# Nanobody edits against a Planctomycetia leucine-rich repeat protein

The surface this nanobody covers is a stretch of strands and neighbouring loops on a leucine-rich repeat protein from Planctomycetia. It mixes acidic and basic side chains with histidine and tyrosine rings. All structures and binding outcomes here come from a model, and none has been measured.

Target sequence, possibly one domain of the protein: MRWASNLQGCPNANGIRLSAVVLKRLAIENTRVGDAGMAQLASHPGIAELDLHGTKITDAGLKPLKGMKSLVHLSLRATGITDAGLAHLAGMDRLERLDLGYTKISDAGIEHLKGLKGLDIVETNVTDRSIPIIGGFERLEAINPRGSKITEAGEEQLRKMLPKLDIDHG

Starting nanobody: QVQLVESGGGLVRPGGSLRLSCAASGSTSRIDAMGWYRQAPGKQRELVARITRYSSTKYADSVKGRFTISRDNAKNAVYLQMNSLKPEDTAVYYCNAQTYGFDPAAYWGQGTQVTVSS

Co-folded model of the target and the binder:
């Protein structure tokens, strides 16, 4: 069971047609899928890895994710989500890797997150003000802050807090 | 897997110009950032310039105004136009690509020598 990528030929921009087969990974990046199409994902609670890069989803499209309790890796890269939308990720205790690159996420959005092993905040509005929160992610193994508003000093502070942290590699 | 092949290095007089090229091959669909790092003898590797898929750029302060990075997404290629070269630009220049997705990684070329001397 592998990928259901690029839903070319969707009857509408929000249509998703998934088989009854158990899916572990779903990649629908760069499709025209929007918030209305996200509701069908709740019928596939076994999905562990979900790539929504470049889709038309907004904060409302994140609501169905609460039912996806197996989710470990989520990409919201280059989507229209905001800080408020990240509240929908609360209680997703298995979530380990989150890609928020090229979104409008700022420090307020970071406050909703915990327990991550990997965080991508490339080209976001996150600043050094988030360093105490991110440094408290005791399991964090990797962070990519490239093009964010985190400074070199902030990165050094993170290294002191998390000596094994891999910064800026992905 | 991504493979990166650099070209365009060489020997040039101070004040001269060189253009570096790097082409990516293999599993290139998830490349986001491409760029150039350099390493002079006895020094650590440092960022020279980086460009994302959406053309956002970053330059080391030491090269701003002299170097220009550009990218051809269709060819999965990145270029570094280096003008007004100085002896302190002498180094091995490495192409770098960073991927996104479920298994993000950094990939490096073999390096190309740039030497600026009289």
């Amino acid at each position: 069971m592998r990928w259901a990528s690029n839903l070319q030929g969707c009857p509408n921009a929000n249509g998703i047609r998934l088989s009854a087969v158990v899916l572990k990974r779903l990649a629908i990046e760069n499709t025209r899928v929007g918030d209305a199409g996200m509701a069908q994902l709740a019928s596939h609670p076994g999905i562990a890895e979900l790539d929504l890069h470049g889709t038309k989803i907004t904060d409302a499209g994140l609501k169905p994710l609460k039912g996806m309790k197996s989710l470990v890796h989520l990409s919201l890269r280059a989507t229209g989500i905001t800080d408020a939308g990240l509240a929908h990720l609360a209680g997703m205790d298995r979530l380990e890797r989150l890609d928020l690159g090229y979104t409008k996420i700022s420090d307020a959005g970071i406050e909703h997150l915990k327990g991550l092993k990997g965080l991508d905040i490339v080209e976001t509005n996150v600043t050094d003000r988030s360093i105490p929160i991110i440094g408290g992610f005791e399991r964090l193994e990797a962070i990519n802050p490239r093009g964010s508003k985190i400074t070199e000093a902030g990165e050094e502070q993170l290294r002191k807090m998390l000596p094994k942290l891999d910064i800026d590699h992905g | 897997q991504v493979q990166l092949v650099e070209s365009g290095g060489g020997l040039v007089r101070p004040g001269g110009s060189l253009r570096l090229s790097c082409a990516a091959s293999g599993s290139t669909s998830r490349i986001d950032a491409m760029g150039w790092y350099r390493q002079a003898p006895g020094k650590q590797r440092e960022l020279v310039a980086r460009i994302t898929r959406y053309s956002s750029t970053k330059y080391a302060d030491s090269v701003k105004g002299r170097f220009t990075i550009s990218r051809d997404n269709a060819k999965n290629a990145v270029y570094l136009q280096m003008n007004s070269l100085k002896p302190e630009d002498t180094a091995v220049y490495y192409c770098n690509a960073q991927t996104y997705g479920f298994d993000p990684a950094a990939y490096w070329g073999q390096g190309t020598q740039v030497t600026v001397s009289s």

Numbering runs sequentially along each chain and follows no antibody scheme. Each candidate edits the parent, the best nanobody so far, and is compared with it.

## Leucine in place of Arg30

With leucine at this CDR1 position, the candidate is predicted to bind more weakly. Arg30 forms salt bridges with the target's Glu29 and Asp51 and rests against its Trp3. Leucine cannot pair with those acids, which may be why no reliable pose emerges.

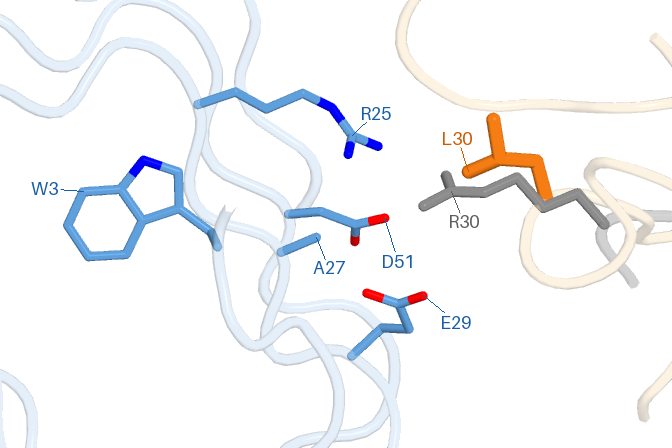
Leucine in place of Arg30 near target Trp3, Glu29 and Asp51, with the old side chain gray, the new one orange and target residues blue. The close-ups each come from a single predicted structure, whose polar contacts are dashed; the discussion ignores those that don't recur across predictions.

## Glutamine in place of Gly101

Glutamine here in CDR3 is predicted to be harmful. Gly101 has no lasting target contact and the candidate's placement is uncertain, so contacts offer no explanation. The loop may need glycine's backbone freedom.

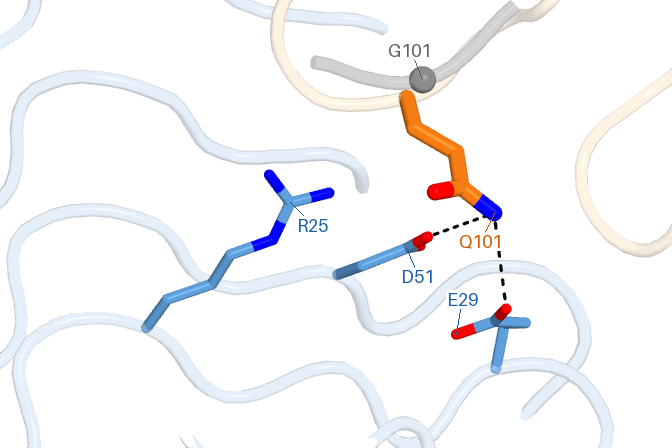
Glutamine in place of Gly101, with target Arg25, Glu29 and Asp51.

## Serine in place of both Asp32 and Tyr100

Serines at these CDR1 and CDR3 positions make binding less likely, by the model, and leave the pose unresolved. Asp32 pairs with the target's Arg77 and hydrogen-bonds to its Tyr102, while Tyr100 lies against target His53 and Arg77. Losing either the charge or the ring could be responsible.

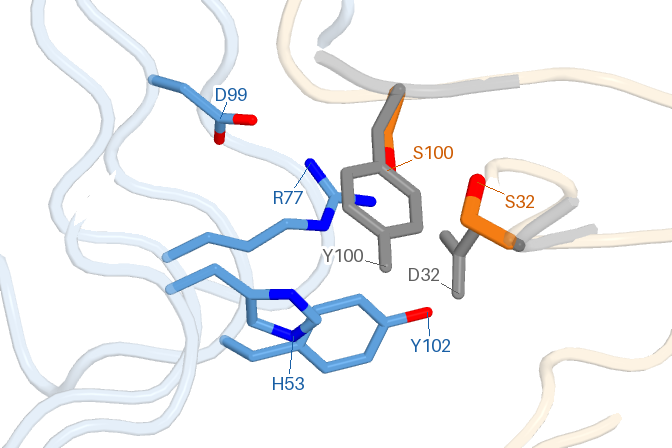
Serine in place of Asp32 and Tyr100, with target His53, Arg77 and Tyr102.

## Histidine in place of Phe102

The candidate with histidine in CDR3 is expected to be a weaker binder. Phe102 spreads across the target's Trp3, Arg25, Glu49, Leu50, Asp51 and His73. A smaller, more polar ring probably covers this patch less well, and the model settles on no pose.

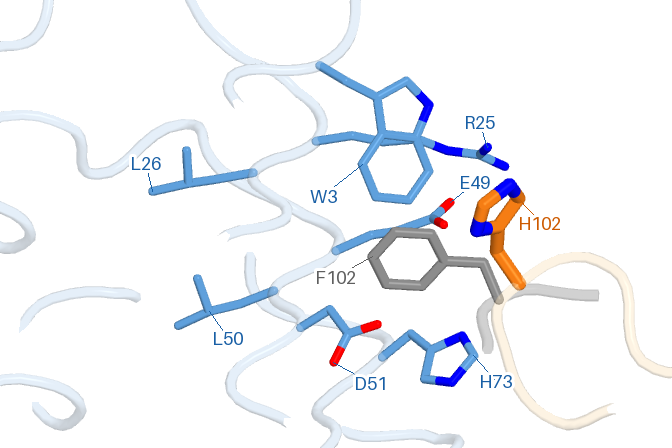
Histidine in place of Phe102, with target Arg25, Glu49, Leu50, Asp51 and His73.

## Tyrosine in place of Phe102, threonine in place of Ala105

Together, these CDR3 edits are predicted to be damaging, with no dependable pose. Tyrosine adds a hydroxyl to a closely surrounded ring, and threonine enlarges a residue that only grazes the target's His169. Either could cause crowding.

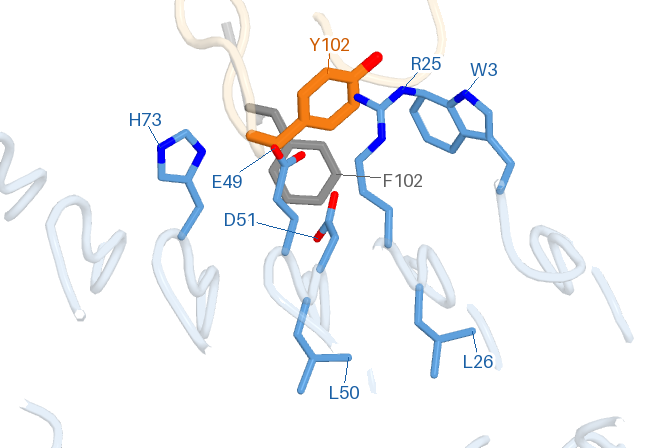
Tyrosine in place of Phe102, with target Arg25, Glu49, Leu50, Asp51 and His73.

## Leucine in place of Tyr54

With leucine in CDR2, the candidate is predicted to bind much more tightly, and it becomes the parent. Tyr54 hydrogen-bonds to the target's His53 and leans on its Tyr102. Leucine gives up the bond but nestles against both Tyr102 and Glu123 of the target.

The pose also shifts. The nanobody's Asp32 gains a salt bridge to target Arg146, its Ala33 meets the same arginine, and its Arg50 pairs with target Asp168. The smaller side chain may let the whole nanobody seat better.

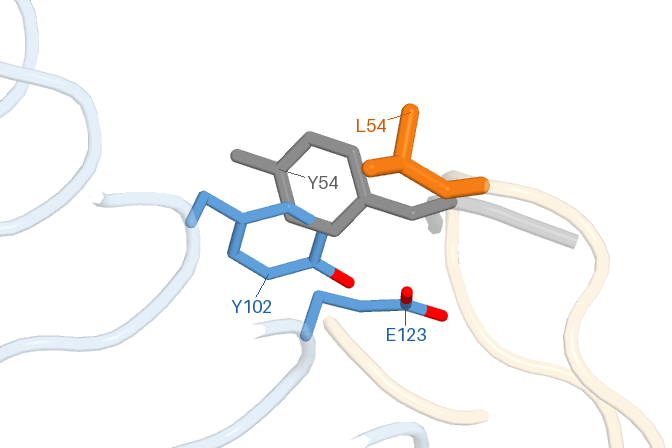
Leucine in place of Tyr54, with target Tyr102 and Glu123.

## Glycine in place of Asp103

Glycine at this CDR3 position is predicted to be very harmful. It removes Asp103's salt bridge to the target's Arg25 and may also loosen the loop. The model cannot place the candidate with confidence.

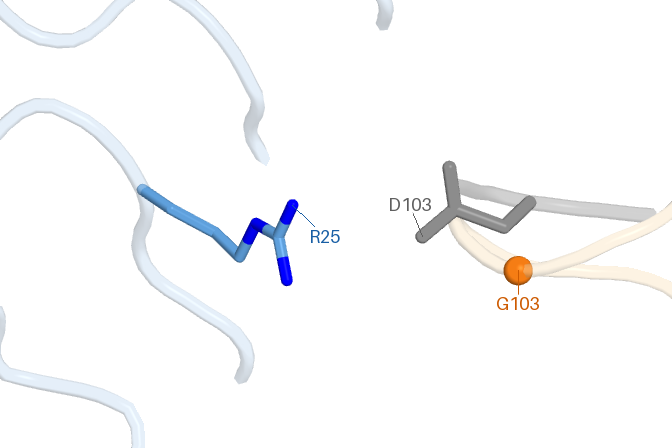
Glycine in place of Asp103, with target Arg25.

## Arginine in place of Leu54, threonine in place of Gly101

This CDR2 and CDR3 pair is expected to give a far weaker binder, and its pose is uncertain. Arginine replaces leucine's compact fit against target Tyr102 and Glu123 with a long, charged chain. Threonine may constrain the loop where glycine just brushes target His73. Their effects cannot be separated.

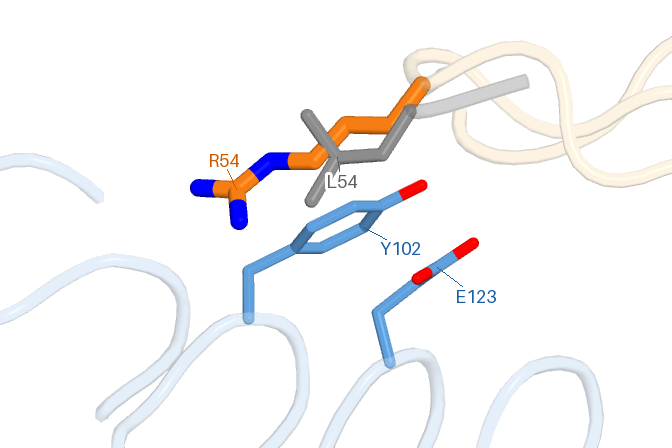
Arginine in place of Leu54, with target Tyr102 and Glu123.

## Tyrosine in place of Arg50, threonine in place of Ser56

These two CDR2 edits are predicted to be advantageous, and both carry forward. Arg50 pairs with the target's Asp168 but sits close to its similarly charged Arg146. Tyrosine keeps the contact with Arg146 without that repulsion and hydrogen-bonds to the backbone of target Gly147. Threonine preserves serine's hydrogen bond to target Glu123 and adds contact with Gly147.

Target Arg146 also loses its salt bridge to the nanobody's Asp32 and gains a hydrogen bond from framework Tyr37. Charge relief and extra packing may both contribute, but neither edit is tested alone.

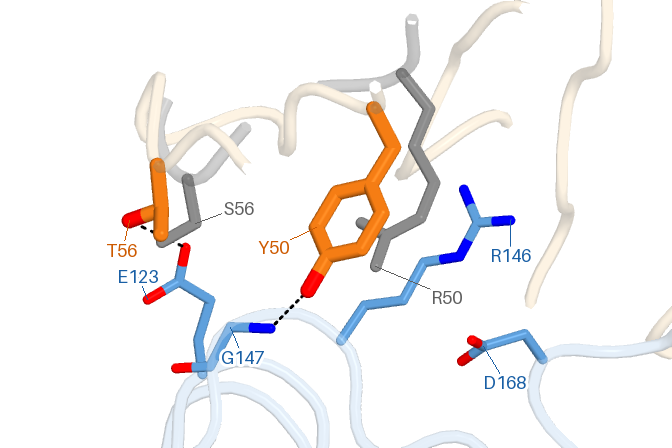
Tyrosine in place of Arg50 and threonine in place of Ser56, with target Glu123, Arg146, Gly147 and Asp168.

## Arginine in place of Gly101, glycine in place of Phe102

By the model, the candidate with both CDR3 edits is much less likely to bind. It loses the ring covering the target's strands around Leu50 and gains a bulky neighbour. Either change might explain the lack of a settled pose.

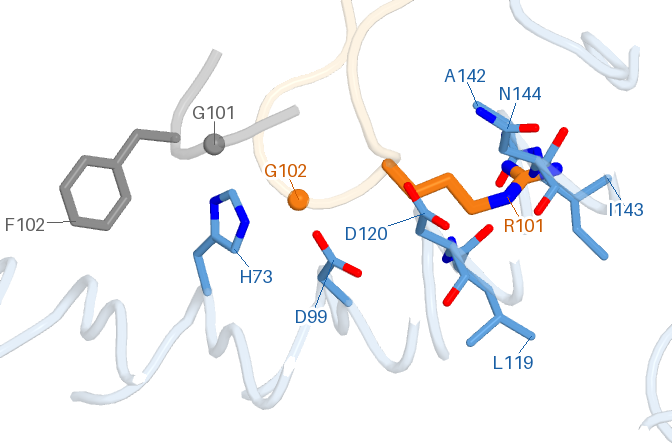
Arginine in place of Gly101 and glycine in place of Phe102, with target His73, Asp99 and Asn144.

## Arginine in place of Tyr100

Arginine here in CDR3 is predicted to be highly damaging. Like tyrosine, it lies against the target's His53 and Arg77, but it brings a positive charge close to Arg77. Repulsion probably outweighs the retained packing.

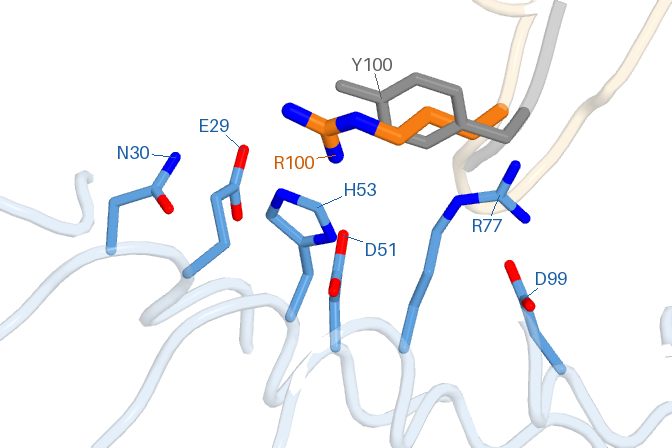
Arginine in place of Tyr100, with target His53 and Arg77.

## Lysine in place of Thr52, asparagine in place of Thr56

With these CDR2 edits, the candidate is predicted to bind far more weakly and has no reliable pose. Both threonines hydrogen-bond to the target's Glu123. Lysine could in principle pair with that acid, but either longer side chain may disturb a fit suited to short hydroxyl-bearing residues.

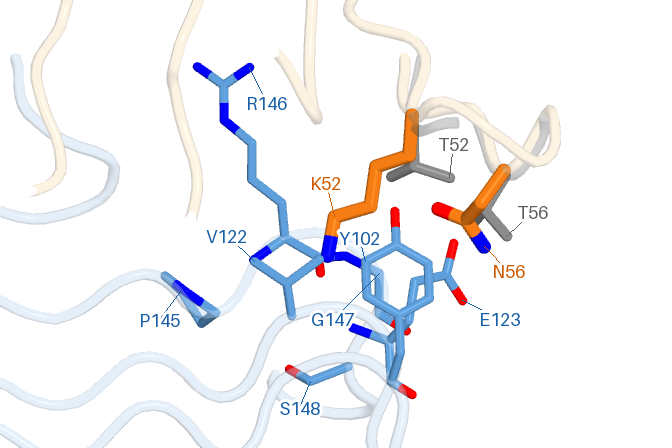
Lysine in place of Thr52 and asparagine in place of Thr56, with target Glu123, Arg146 and Gly147.

## Serine in place of Asp103

Serine at this CDR3 position is predicted to be harmful. The salt bridge to the target's Arg25 disappears, and no lasting contact replaces it. Together with the glycine result, this suggests that the negative charge matters.

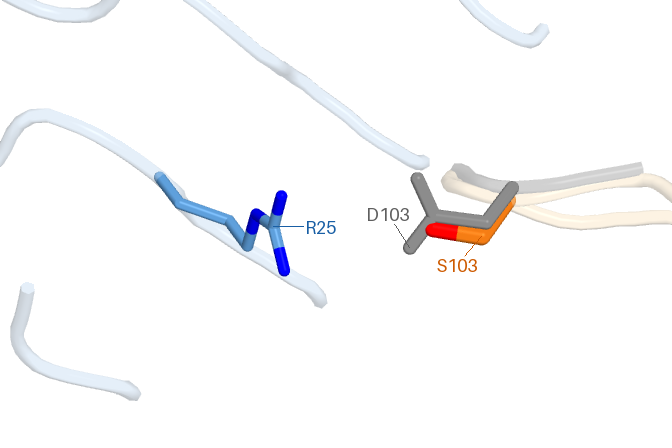
Serine in place of Asp103, with target Arg25.

## Methionine in place of Arg30, tyrosine in place of Asn96

A much weaker binder is expected from this CDR1 and CDR3 pair, whose pose is unresolved. Methionine, like leucine, cannot form salt bridges with target Glu29 and Asp51. Tyrosine puts a large ring where Asn96 hydrogen-bonds to target Arg146. Both may contribute.

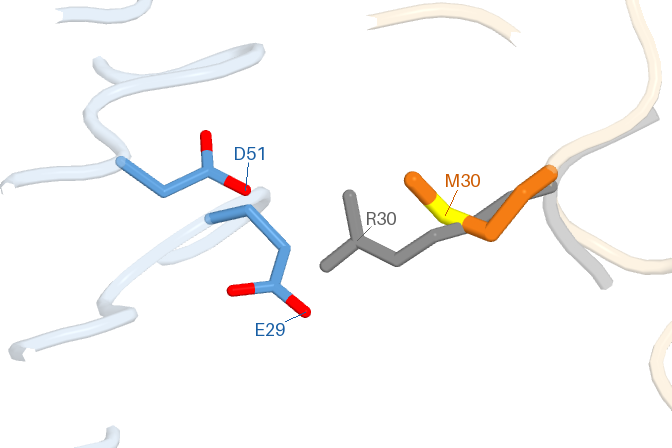
Methionine in place of Arg30, with target Glu29 and Asp51.

## Threonine in place of Phe102

Threonine in CDR3 makes binding far less likely, by the model, and no convincing pose remains. In this parent, Phe102 covers the target's Arg25, Ala27, Glu49, Leu50, Asp51 and His73. A short polar branch presumably cannot match that broad nonpolar surface.

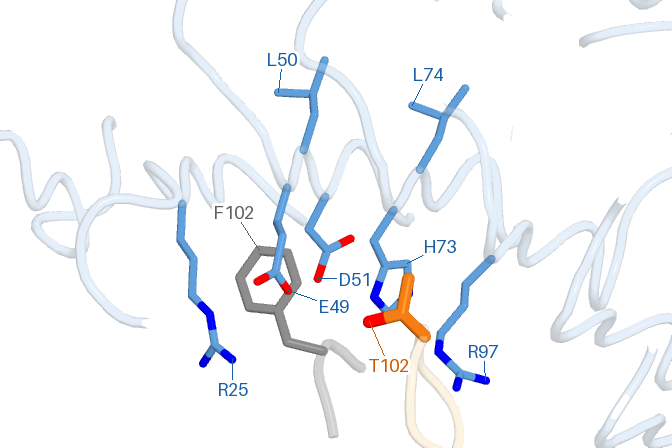
Threonine in place of Phe102, with target Arg25, Glu49, Leu50, Asp51 and His73.

## Glutamine in place of Asn96, leucine in place of Tyr100

These CDR3 edits are predicted to be very damaging, leaving the placement uncertain. Glutamine lengthens the amide side chain that bonds to target Arg146, and leucine removes the flat ring against target His53 and Arg77. Either could spoil the fit.

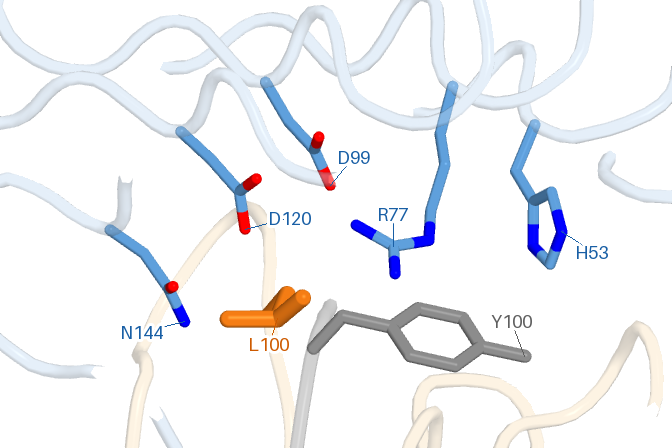
Leucine in place of Tyr100, with target His53 and Arg77.

## Serine in place of Ala33

Serine at this CDR1 position is predicted to be helpful, and it is kept. Alanine only rests against the target's Arg146, whereas serine hydrogen-bonds to it. The hydroxyl probably supplies a polar partner while adding little bulk.

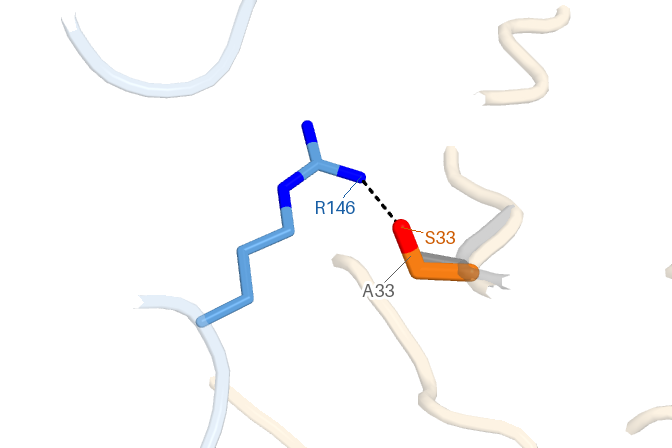
Serine in place of Ala33, with target Arg146.

## What this target wants from a binder

The best design carries Ser33, Tyr50, Leu54 and Thr56. It is predicted to bind much more tightly than the starting nanobody, with a confidently modelled interface.

Its sequence: QVQLVESGGGLVRPGGSLRLSCAASGSTSRIDSMGWYRQAPGKQRELVAYITRLSTTKYADSVKGRFTISRDNAKNAVYLQMNSLKPEDTAVYYCNAQTYGFDPAAYWGQGTQVTVSS

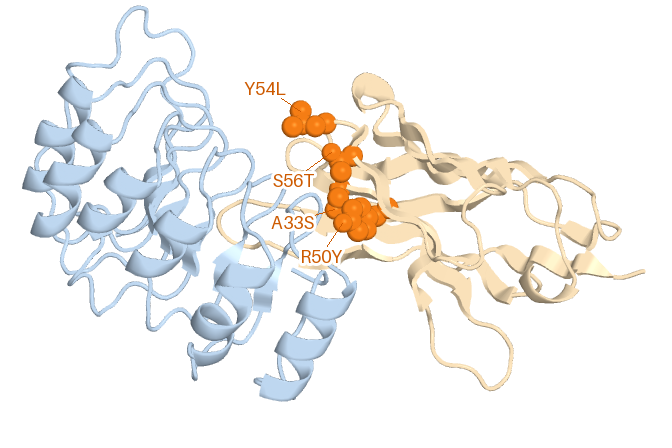
The whole final complex, with the target pale blue, the nanobody pale orange and side chains that differ from the start as orange spheres.

The predictions favor keeping the nanobody's charge pairs: Arg30 with target Glu29 and Asp51, and Asp103 with target Arg25. Asp32 pairs with target Arg77, though it is never edited alone. They also favor phenylalanine at nanobody position 102 over the strands, tyrosine at 100 against target His53 and Arg77, and glycine between them.

Against target Tyr102 and Glu123, the model prefers a compact hydrophobic leucine at nanobody position 54, flanked by threonines at 52 and 56 that bond to Glu123. Around target Arg146 it favors neutral partners: Ser33, Tyr37 and Asn96 for hydrogen bonds, and Tyr50 for packing.

The predictions argue against positive charge beside target Arg77 and probably Arg146, removing the salt bridges of nanobody Arg30 or Asp103, enlarging its Gly101, or making its Phe102 smaller or more polar.